Reshaping a nanobody against an archaeal SCP2 domain

The starting design is a nanobody that rests its CDR2 and CDR3 loops, along with some framework, against a largely helical surface. Its target is an SCP2 domain-containing protein from a Candidatus Lokiarchaeota archaeon. All structures and binding outcomes here come from computer prediction, and none has been measured in the lab.

Target sequence: MAEKPKKKKKRARGFAGVIAKQLEPINNNPKFQERYKDEKFKILLNAKDGRYAALIKVDNGKLEVDGIKNQPKENLSQEELEWDGFLELKTDDFFKMAMGEISTLGMIRRLIFRQMKIKGTKYVQQLDKLFKYLEP

Starting nanobody: QVQLVETGGGLVQPGGSLKLSCAASGSISSFGALGWYRQAPGKQRELVATMLSDDYTYSEDSVKGRFTISRDNAKNTVYLQMNSLKPEDTAVYYCNARPHPASTTQYWGQGTQVTVSS

This is the structural model for those sequences.
């Protein structure tokens, strides 16, 4: 049976490109490779004010980030992308959260006023653990 | 350890401009987040602008459109161009570098004073 040629992966742009550049070096860490060797999950990060969501795919000790056009909204559906975790914020709020610039009260206010959406919180929290493999 | 040294602060009239420089003792191309913070007297330090890639920068609403972060990797230097300065921009400005945005490891400069006054 002939093996399909792999499609050449398009470079992620905008927000998704930033996420890819920050995370994909994790693939050079043997501790990440061993710890996640039997893991398979996806986390979708959607910057509400941008054009591309970042789909973070962890698959058997490898991490990839795809850019997904966030319009129409159906492109981001769990049925289409099979993501396990979902986080939606404005771009500025993603960076503020990552850099520890949003207080607990600020996070709660964003949830209440629908400035933040989260689903599959356990998987979204894996993102913090993934970044730790990039510490010097 | 990477050392960061800010220069370019000073006294300027309202409406004036300043360009801050942050010289790094090592390569800045390996840092996933470069930023400028400021601290006014009696206030907490606050984020002013950050750069996560050559293609991705942003600044806080209070300075948006007036301040621009940039870098020159060959010179290992981060810049903050500040235009249309206002008295409320008066603060000590600090350069910050992180291996990635969520890193517990951060490098700070000692700061440079910017004073906007008639």
């Amino acid at each position: 049976m002939a093996e399909k040629p792999k499609k050449k992966k398009k470079r992620a742009r905008g927000f998704a490109g930033v996420i890819a550049k920050q995370l994909e070096p994790i693939n050079n860490n043997p501790k990440f490779q061993e710890r996640y060797k039997d893991e398979k999950f996806k986390i979708l990060l959607n910057a509400k004010d941008g054009r591309y969501a970042a789909l973070i795919k962890v698959d058997n000790g490898k991490l990839e980030v795809d850019g997904i056009k966030n319009q129409p909204k159906e492109n981001l559906s769990q049925e289409e992308l099979e993501w396990d975790g979902f986080l939606e914020l404005k771009t500025d709020d993603f960076f503020k959260m990552a850099m520890g610039e949003i207080s607990t009260l600020g996070m709660i206010r964003r949830l209440i006023f629908r400035q933040m959406k989260i689903k599959g919180t356990k998987y979204v929290q894996q993102l913090d653990k993934l970044f730790k493999y990039l510490e010097p | 350890q990477v050392q960061l040294v800010e220069t370019g602060g000073g006294l300027v009239q309202p409406g004036g401009s300043l360009k801050l420089s942050c010289a790094a003792s090592g390569s800045i191309s390996s840092f996933g987040a470069l930023g400028w913070y400021r601290q006014a007297p009696g206030k907490q330090r606050e984020l002013v602008a950050t750069m996560l890639s050559d293609d991705y920068t942003y600044s806080e609403d209070s300075v948006k459109g007036r301040f621009t972060i940039s870098r020159d990797n060959a010179k290992n230097t981060v810049y903050l161009q500040m235009n249309s300065l206002k008295p409320e921009d008066t603060a000590v400005y600090y350069c910050n570098a992180r291996p990635h945005p969520a890193s517990t490891t951060q490098y700070w400069g000692q700061g440079t004073q910017v004073t906007v006054s008639s």

Residues are numbered sequentially along each chain, not by an antibody scheme. CDR2 covers the target's Val18, Thr91 and Phe95, while CDR3 reaches Gln22, Ala98, Met99, Phe131 and Glu135. The nanobody's framework meets the target's Asp92, Met99 and Glu101. Each variant makes substitutions in the nanobody and is compared with the parent, the best design so far.

The first variant changes arginine 98 to isoleucine in CDR3, and predicted affinity decreases sharply. The arginine packs against the target's Met99 and hydrogen bonds to its backbone. Isoleucine's side chain cannot donate that bond, which may be why the model finds no convincing way to dock the variant.

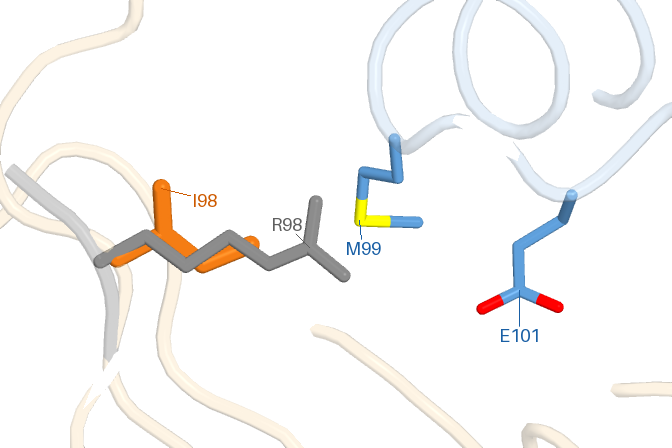
Arginine 98 to isoleucine, laid onto the parent's pose near the target's Met99 and Glu101, with the old side chain gray, the new one orange and target residues blue. These views use one predicted model apiece and draw its polar contacts as dashes; the text counts only contacts that most of the models share.

Changing threonine 104 to glutamate, also in CDR3, gives a predicted gain. The threonine's backbone bonds to the target's Glu135, whereas the glutamate only grazes Glu135 and Lys132. Elsewhere, framework Tyr37 gains contacts with the target's Met99, and the nanobody's Arg71 no longer sits near the like-charged target Lys21. The benefit may therefore be indirect. This variant becomes the parent.

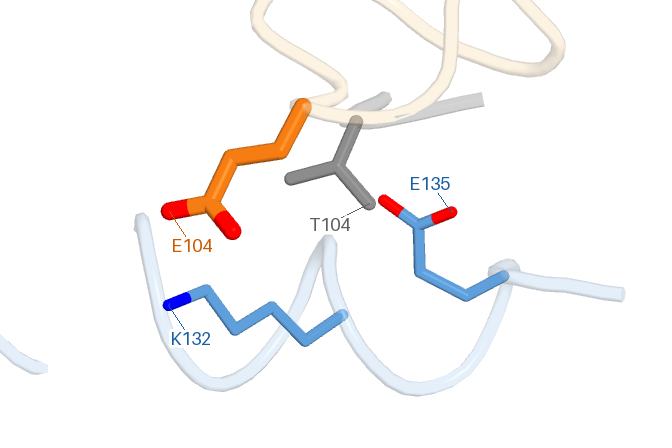
Threonine 104 to glutamate, with the target's Lys132 and Glu135.

Threonine 50 to leucine, in CDR2, is expected to reduce affinity greatly. Threonine touches the target's Phe95 and Met99, but leucine keeps only Met99, and the nanobody's Tyr37 loses its hold on that methionine. Even beside hydrophobic partners, a larger side chain may not have room.

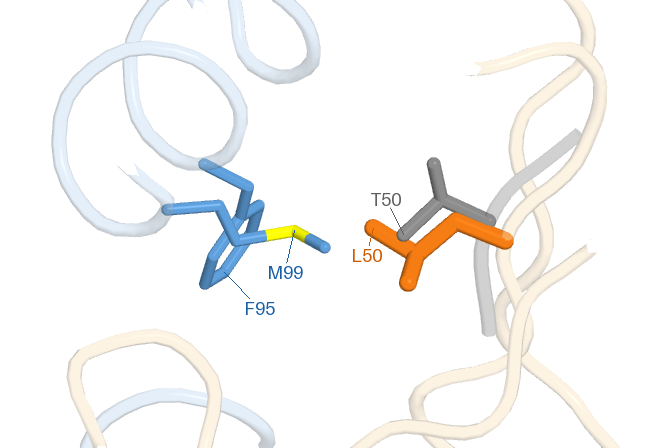
Threonine 50 to leucine, with the target's Phe95 and Met99.

Combining tyrosine 58 to glutamate in CDR2 with arginine 98 to leucine leaves predicted affinity about the same. The pose, however, is different. Position 58 leaves the target's Asp92 and Phe95 for Leu105, and position 98 leaves Met99 for Leu111 and Ile112. The tie thus says little about what the original site tolerates, and the parent stays.

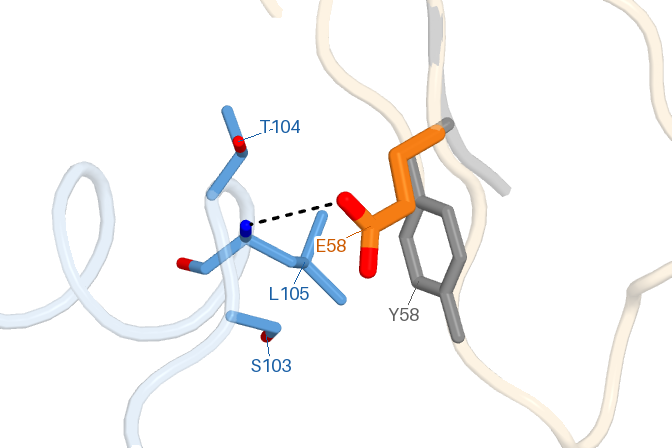
Tyrosine 58 to glutamate, with the old binder laid onto the new pose beside the target's Ser103, Thr104 and Leu105.

The next variant spans all three loops: glycine 32 to leucine, leucine 52 to valine, serine 53 to tyrosine and alanine 102 to valine. The result is a large predicted loss. The pose shifts, and position 32 loses its backbone bond to the target's Gln22, as does 102 to Ala98. Val52 retains only Phe95 of the target residues that leucine touched. Tyr53 adds contacts with the target's Val18, Lys21 and Gln22, apparently too little to compensate.

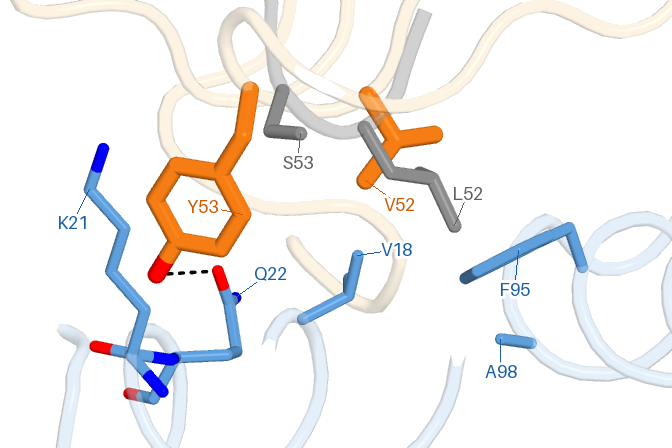
Leucine 52 to valine and serine 53 to tyrosine, with the target's Val18, Lys21, Gln22, Phe95 and Ala98.

With glycine 32 to lysine in CDR1 and arginine 98 to valine, predicted affinity decreases steeply. No reliable pose emerges. The parent uses these positions to hydrogen bond to the target's Gln22 and Met99, and disturbing either could be responsible.

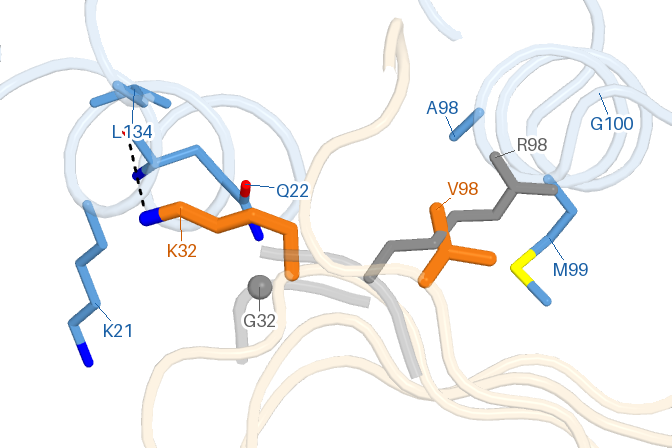
Arginine 98 to valine and glycine 32 to lysine, with the target's Lys21, Gln22, Ala98, Met99, Gly100 and Leu134.

Two CDR3 substitutions, asparagine 96 to threonine and threonine 105 to isoleucine, make little predicted difference. Position 96 draws back from the target's Met99, and 105 gives up a hydrogen bond to Glu135. New contacts may offset this, since the nanobody's Ala102 now lies against the target's Asp128 and Phe131. Neither substitution is kept.

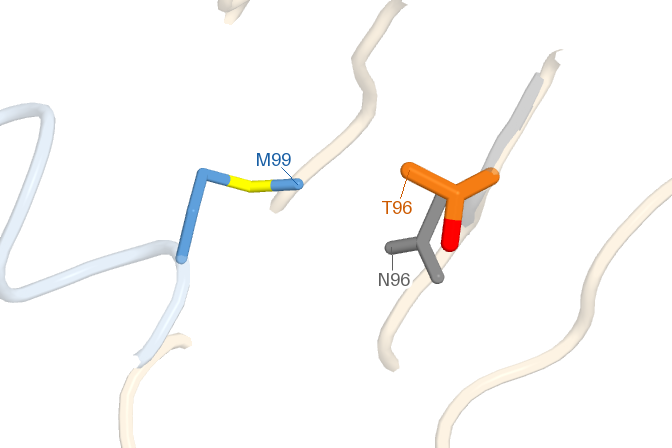
Asparagine 96 to threonine, with the target's Met99.

Tyrosine 56 to aspartate, in CDR2, brings a large predicted loss. The ring covers the target's Gly14, Phe15, Val18 and Phe95, of which aspartate reaches only Val18. A short, charged side chain is probably a poor cover for such a nonpolar patch.

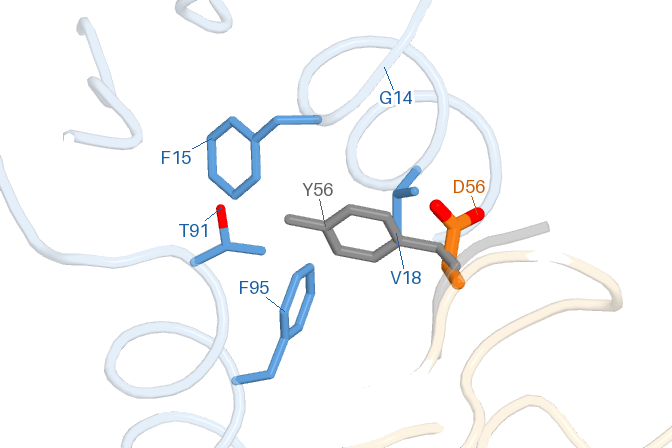
Tyrosine 56 to aspartate, with the target's Gly14, Phe15, Val18, Thr91 and Phe95.

In CDR3, serine 103 to lysine with threonine 105 to tyrosine is expected to reduce affinity substantially. Both original residues hydrogen bond to the target's Glu135. Lysine forms a salt bridge with it instead, while tyrosine finds no lasting partner. Matching charges is not enough here, although the two effects cannot be separated.

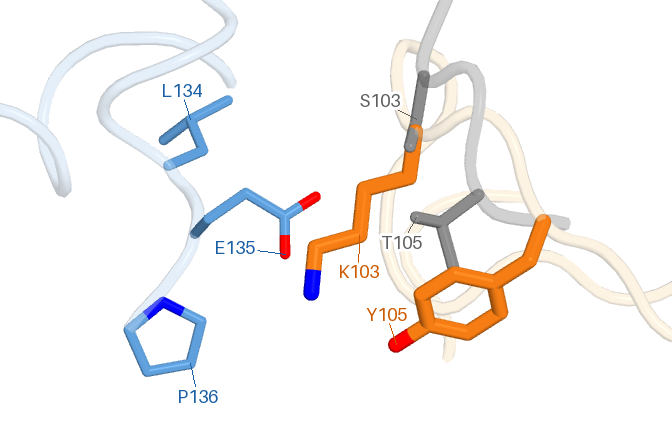
Serine 103 to lysine and threonine 105 to tyrosine, with the target's Leu134, Glu135 and Pro136.

Pairing tyrosine 56 to arginine with proline 99 to aspartate in CDR3 makes predicted affinity decrease drastically. The model cannot place this variant with confidence. Charges replace both the ring over the target's Phe15 and Phe95 and the proline against its Pro136, plausibly spoiling nonpolar packing.

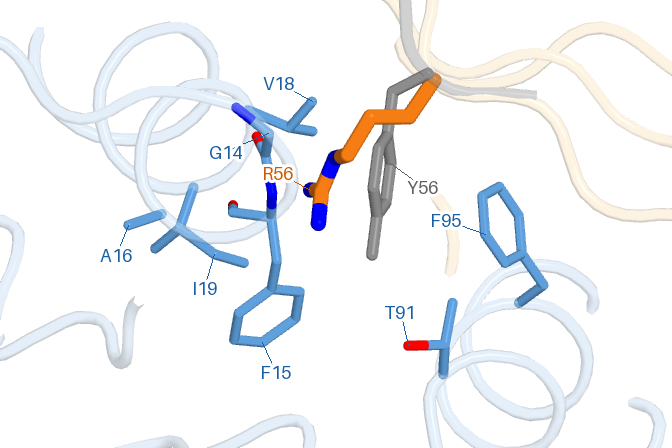
Tyrosine 56 to arginine, laid onto the parent's pose, with target residues including Phe15, Val18, Thr91 and Phe95.

Another variant combines serine 53 to asparagine, arginine 98 to lysine, histidine 100 to methionine and alanine 102 to glycine. The predicted loss is large. In a shifted pose, Asn53 bonds to the target's Gln22, but Lys98 makes no stable contact despite keeping the positive charge. Met100 still packs against the target's Phe131 and Leu134 but lacks histidine's hydrogen bonds, and Gly102 loses the backbone bond to Ala98. The missing CDR3 bonds are a likely cause.

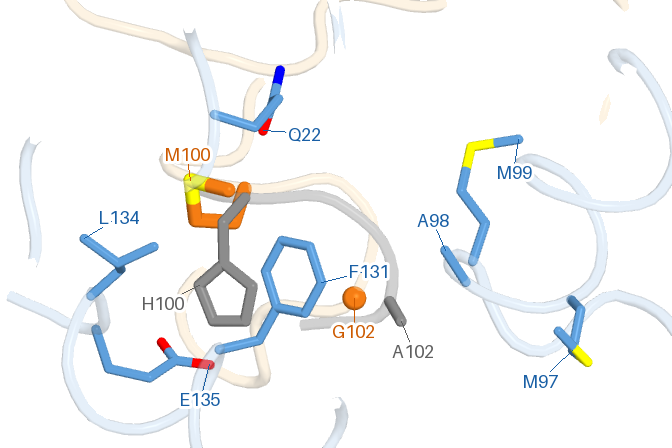
Histidine 100 to methionine and alanine 102 to glycine, with target residues including Gln22, Ala98, Phe131, Leu134 and Glu135.

Leucine 52 to isoleucine in CDR2, together with proline 101 to isoleucine in CDR3, is expected to enhance affinity. Ile52 touches only the target's Phe95, less than leucine did. Ile101 keeps proline's contacts, adds the target's Phe95 and makes a backbone hydrogen bond to Gln22, perhaps using the amide hydrogen that proline lacks. That suggests 101 is the helpful position, though it is not tested alone. Both substitutions pass into the new parent.

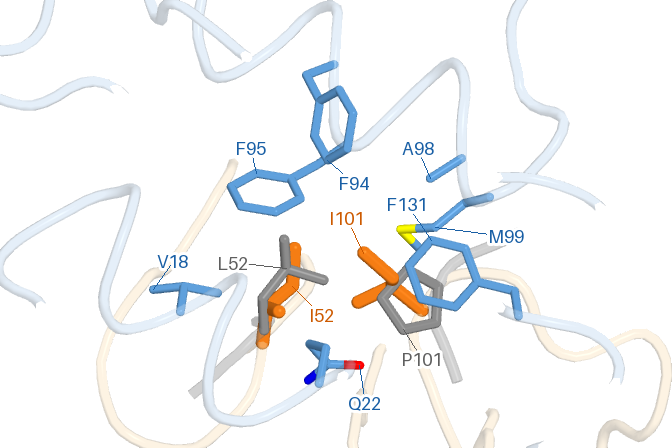
Proline 101 to isoleucine and leucine 52 to isoleucine, with target residues including Val18, Gln22, Phe95, Ala98 and Phe131.

Next come isoleucine 52 to tyrosine, tyrosine 56 to tryptophan, isoleucine 101 to leucine and alanine 102 to proline. Predicted affinity decreases greatly. Tyr52 adds the target's Met99 and Pro102 keeps alanine's contacts, but Trp56 loses Phe95 and a hydrogen bond to Asp92. Leu101 no longer packs against the target's Ala98 or Phe131. Shape seems to matter here as well as hydrophobicity.

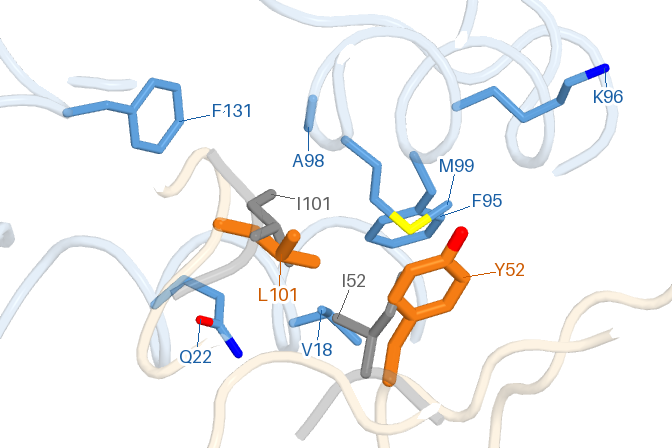
Isoleucine 101 to leucine and isoleucine 52 to tyrosine, with target residues including Gln22, Phe95, Ala98, Met99 and Phe131.

A variant carrying isoleucine 52 to leucine, tyrosine 56 to phenylalanine, proline 99 to valine and threonine 105 to isoleucine shows a predicted loss. Leu52 and Phe56 both reach the target's Val18, broadening the nonpolar contact. However, position 56 loses its hydrogen bond to the target's Asp92, 105 loses its bonds to Glu135, and Val99 only brushes Pro136. These losses may outweigh the extra packing.

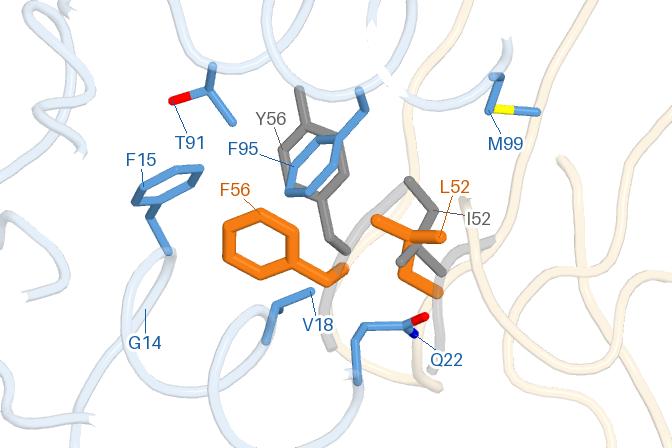
Tyrosine 56 to phenylalanine and isoleucine 52 to leucine, with target residues including Phe15, Val18, Thr91 and Phe95.

With isoleucine 52 to leucine, tyrosine 58 to arginine, proline 99 to leucine and alanine 102 to glycine, predicted affinity increases. The pose shifts, and Leu52 spreads across the target's Val18, Phe94, Phe95 and Ala98. Where tyrosine simply packed against the target's Asp92, Arg58 adds a salt bridge. Leu99 rests on the target's Glu135 instead of Pro136, and Gly102 bonds backbone to backbone with Ala98. Leu52 and Gly102 each appeared in a weaker variant too, so their value may depend on context. All four carry forward.

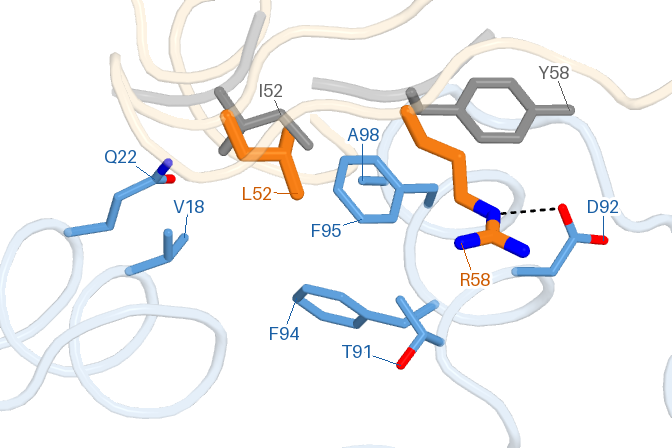
Isoleucine 52 to leucine and tyrosine 58 to arginine, with target residues including Val18, Asp92, Phe94, Phe95 and Ala98.

Changing aspartate 55 to glycine and tyrosine 56 to glycine in CDR2 produces a large predicted loss. Position 55 gives up a salt bridge with the target's Arg13. The ring at 56, which stretched from the target's Gly14 and Phe15 to Phe94 and Phe95, is reduced to a faint touch on Phe95. Removing both side chains probably strips away too much interface.

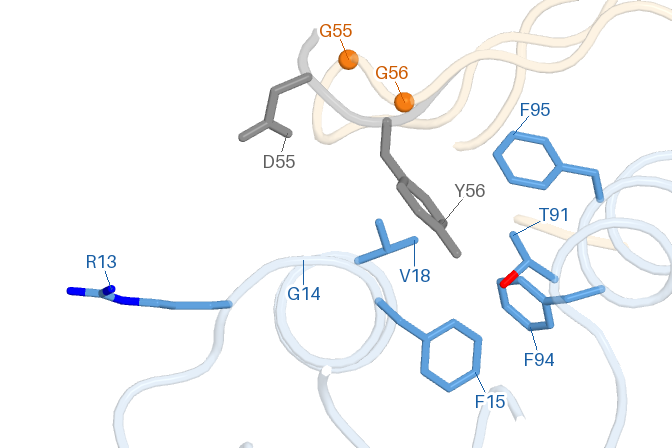
Tyrosine 56 to glycine and aspartate 55 to glycine, with target residues including Arg13, Phe15, Val18, Phe94 and Phe95.

The best design overall is therefore the last parent, with a confidently modelled interface and a large predicted gain over the start. It carries Arg58, Leu99, Ile101, Gly102 and Glu104, and position 52 is back to its original leucine.

Final nanobody: QVQLVETGGGLVQPGGSLKLSCAASGSISSFGALGWYRQAPGKQRELVATMLSDDYTRSEDSVKGRFTISRDNAKNTVYLQMNSLKPEDTAVYYCNARLHIGSETQYWGQGTQVTVSS

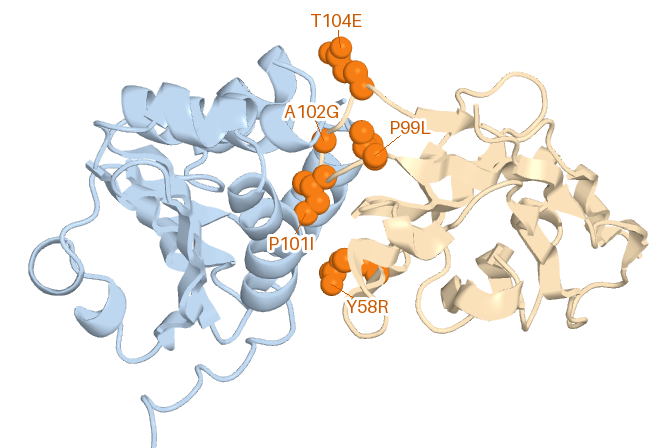
The final complex, with the target pale blue, the nanobody pale orange and side chains that differ from the start as orange spheres.

Against this target, the predictions favor well-fitted cover for the nonpolar surface around its Val18, Phe94, Phe95 and Ala98. The nanobody supplies this with tyrosine at 56, leucine at 52, isoleucine at 101 and a small threonine at 50. Hydrogen bonds appear to hold that cover in place: Arg98 to the backbone of the target's Met99, His100 and Ser103 to its Glu135, and the backbones of Gly32 and Ile101 to its Gln22. At the edges, Asp55 and Arg58 complement the target's Arg13 and Asp92, though neither is tested alone.

The predictions argue against a charged or tiny residue at 56, extra bulk at 50, and replacing Arg98, which is tolerated only in a different pose. They favor keeping the ring at 56 and the CDR3 hydrogen bonds intact while refining the packing around them.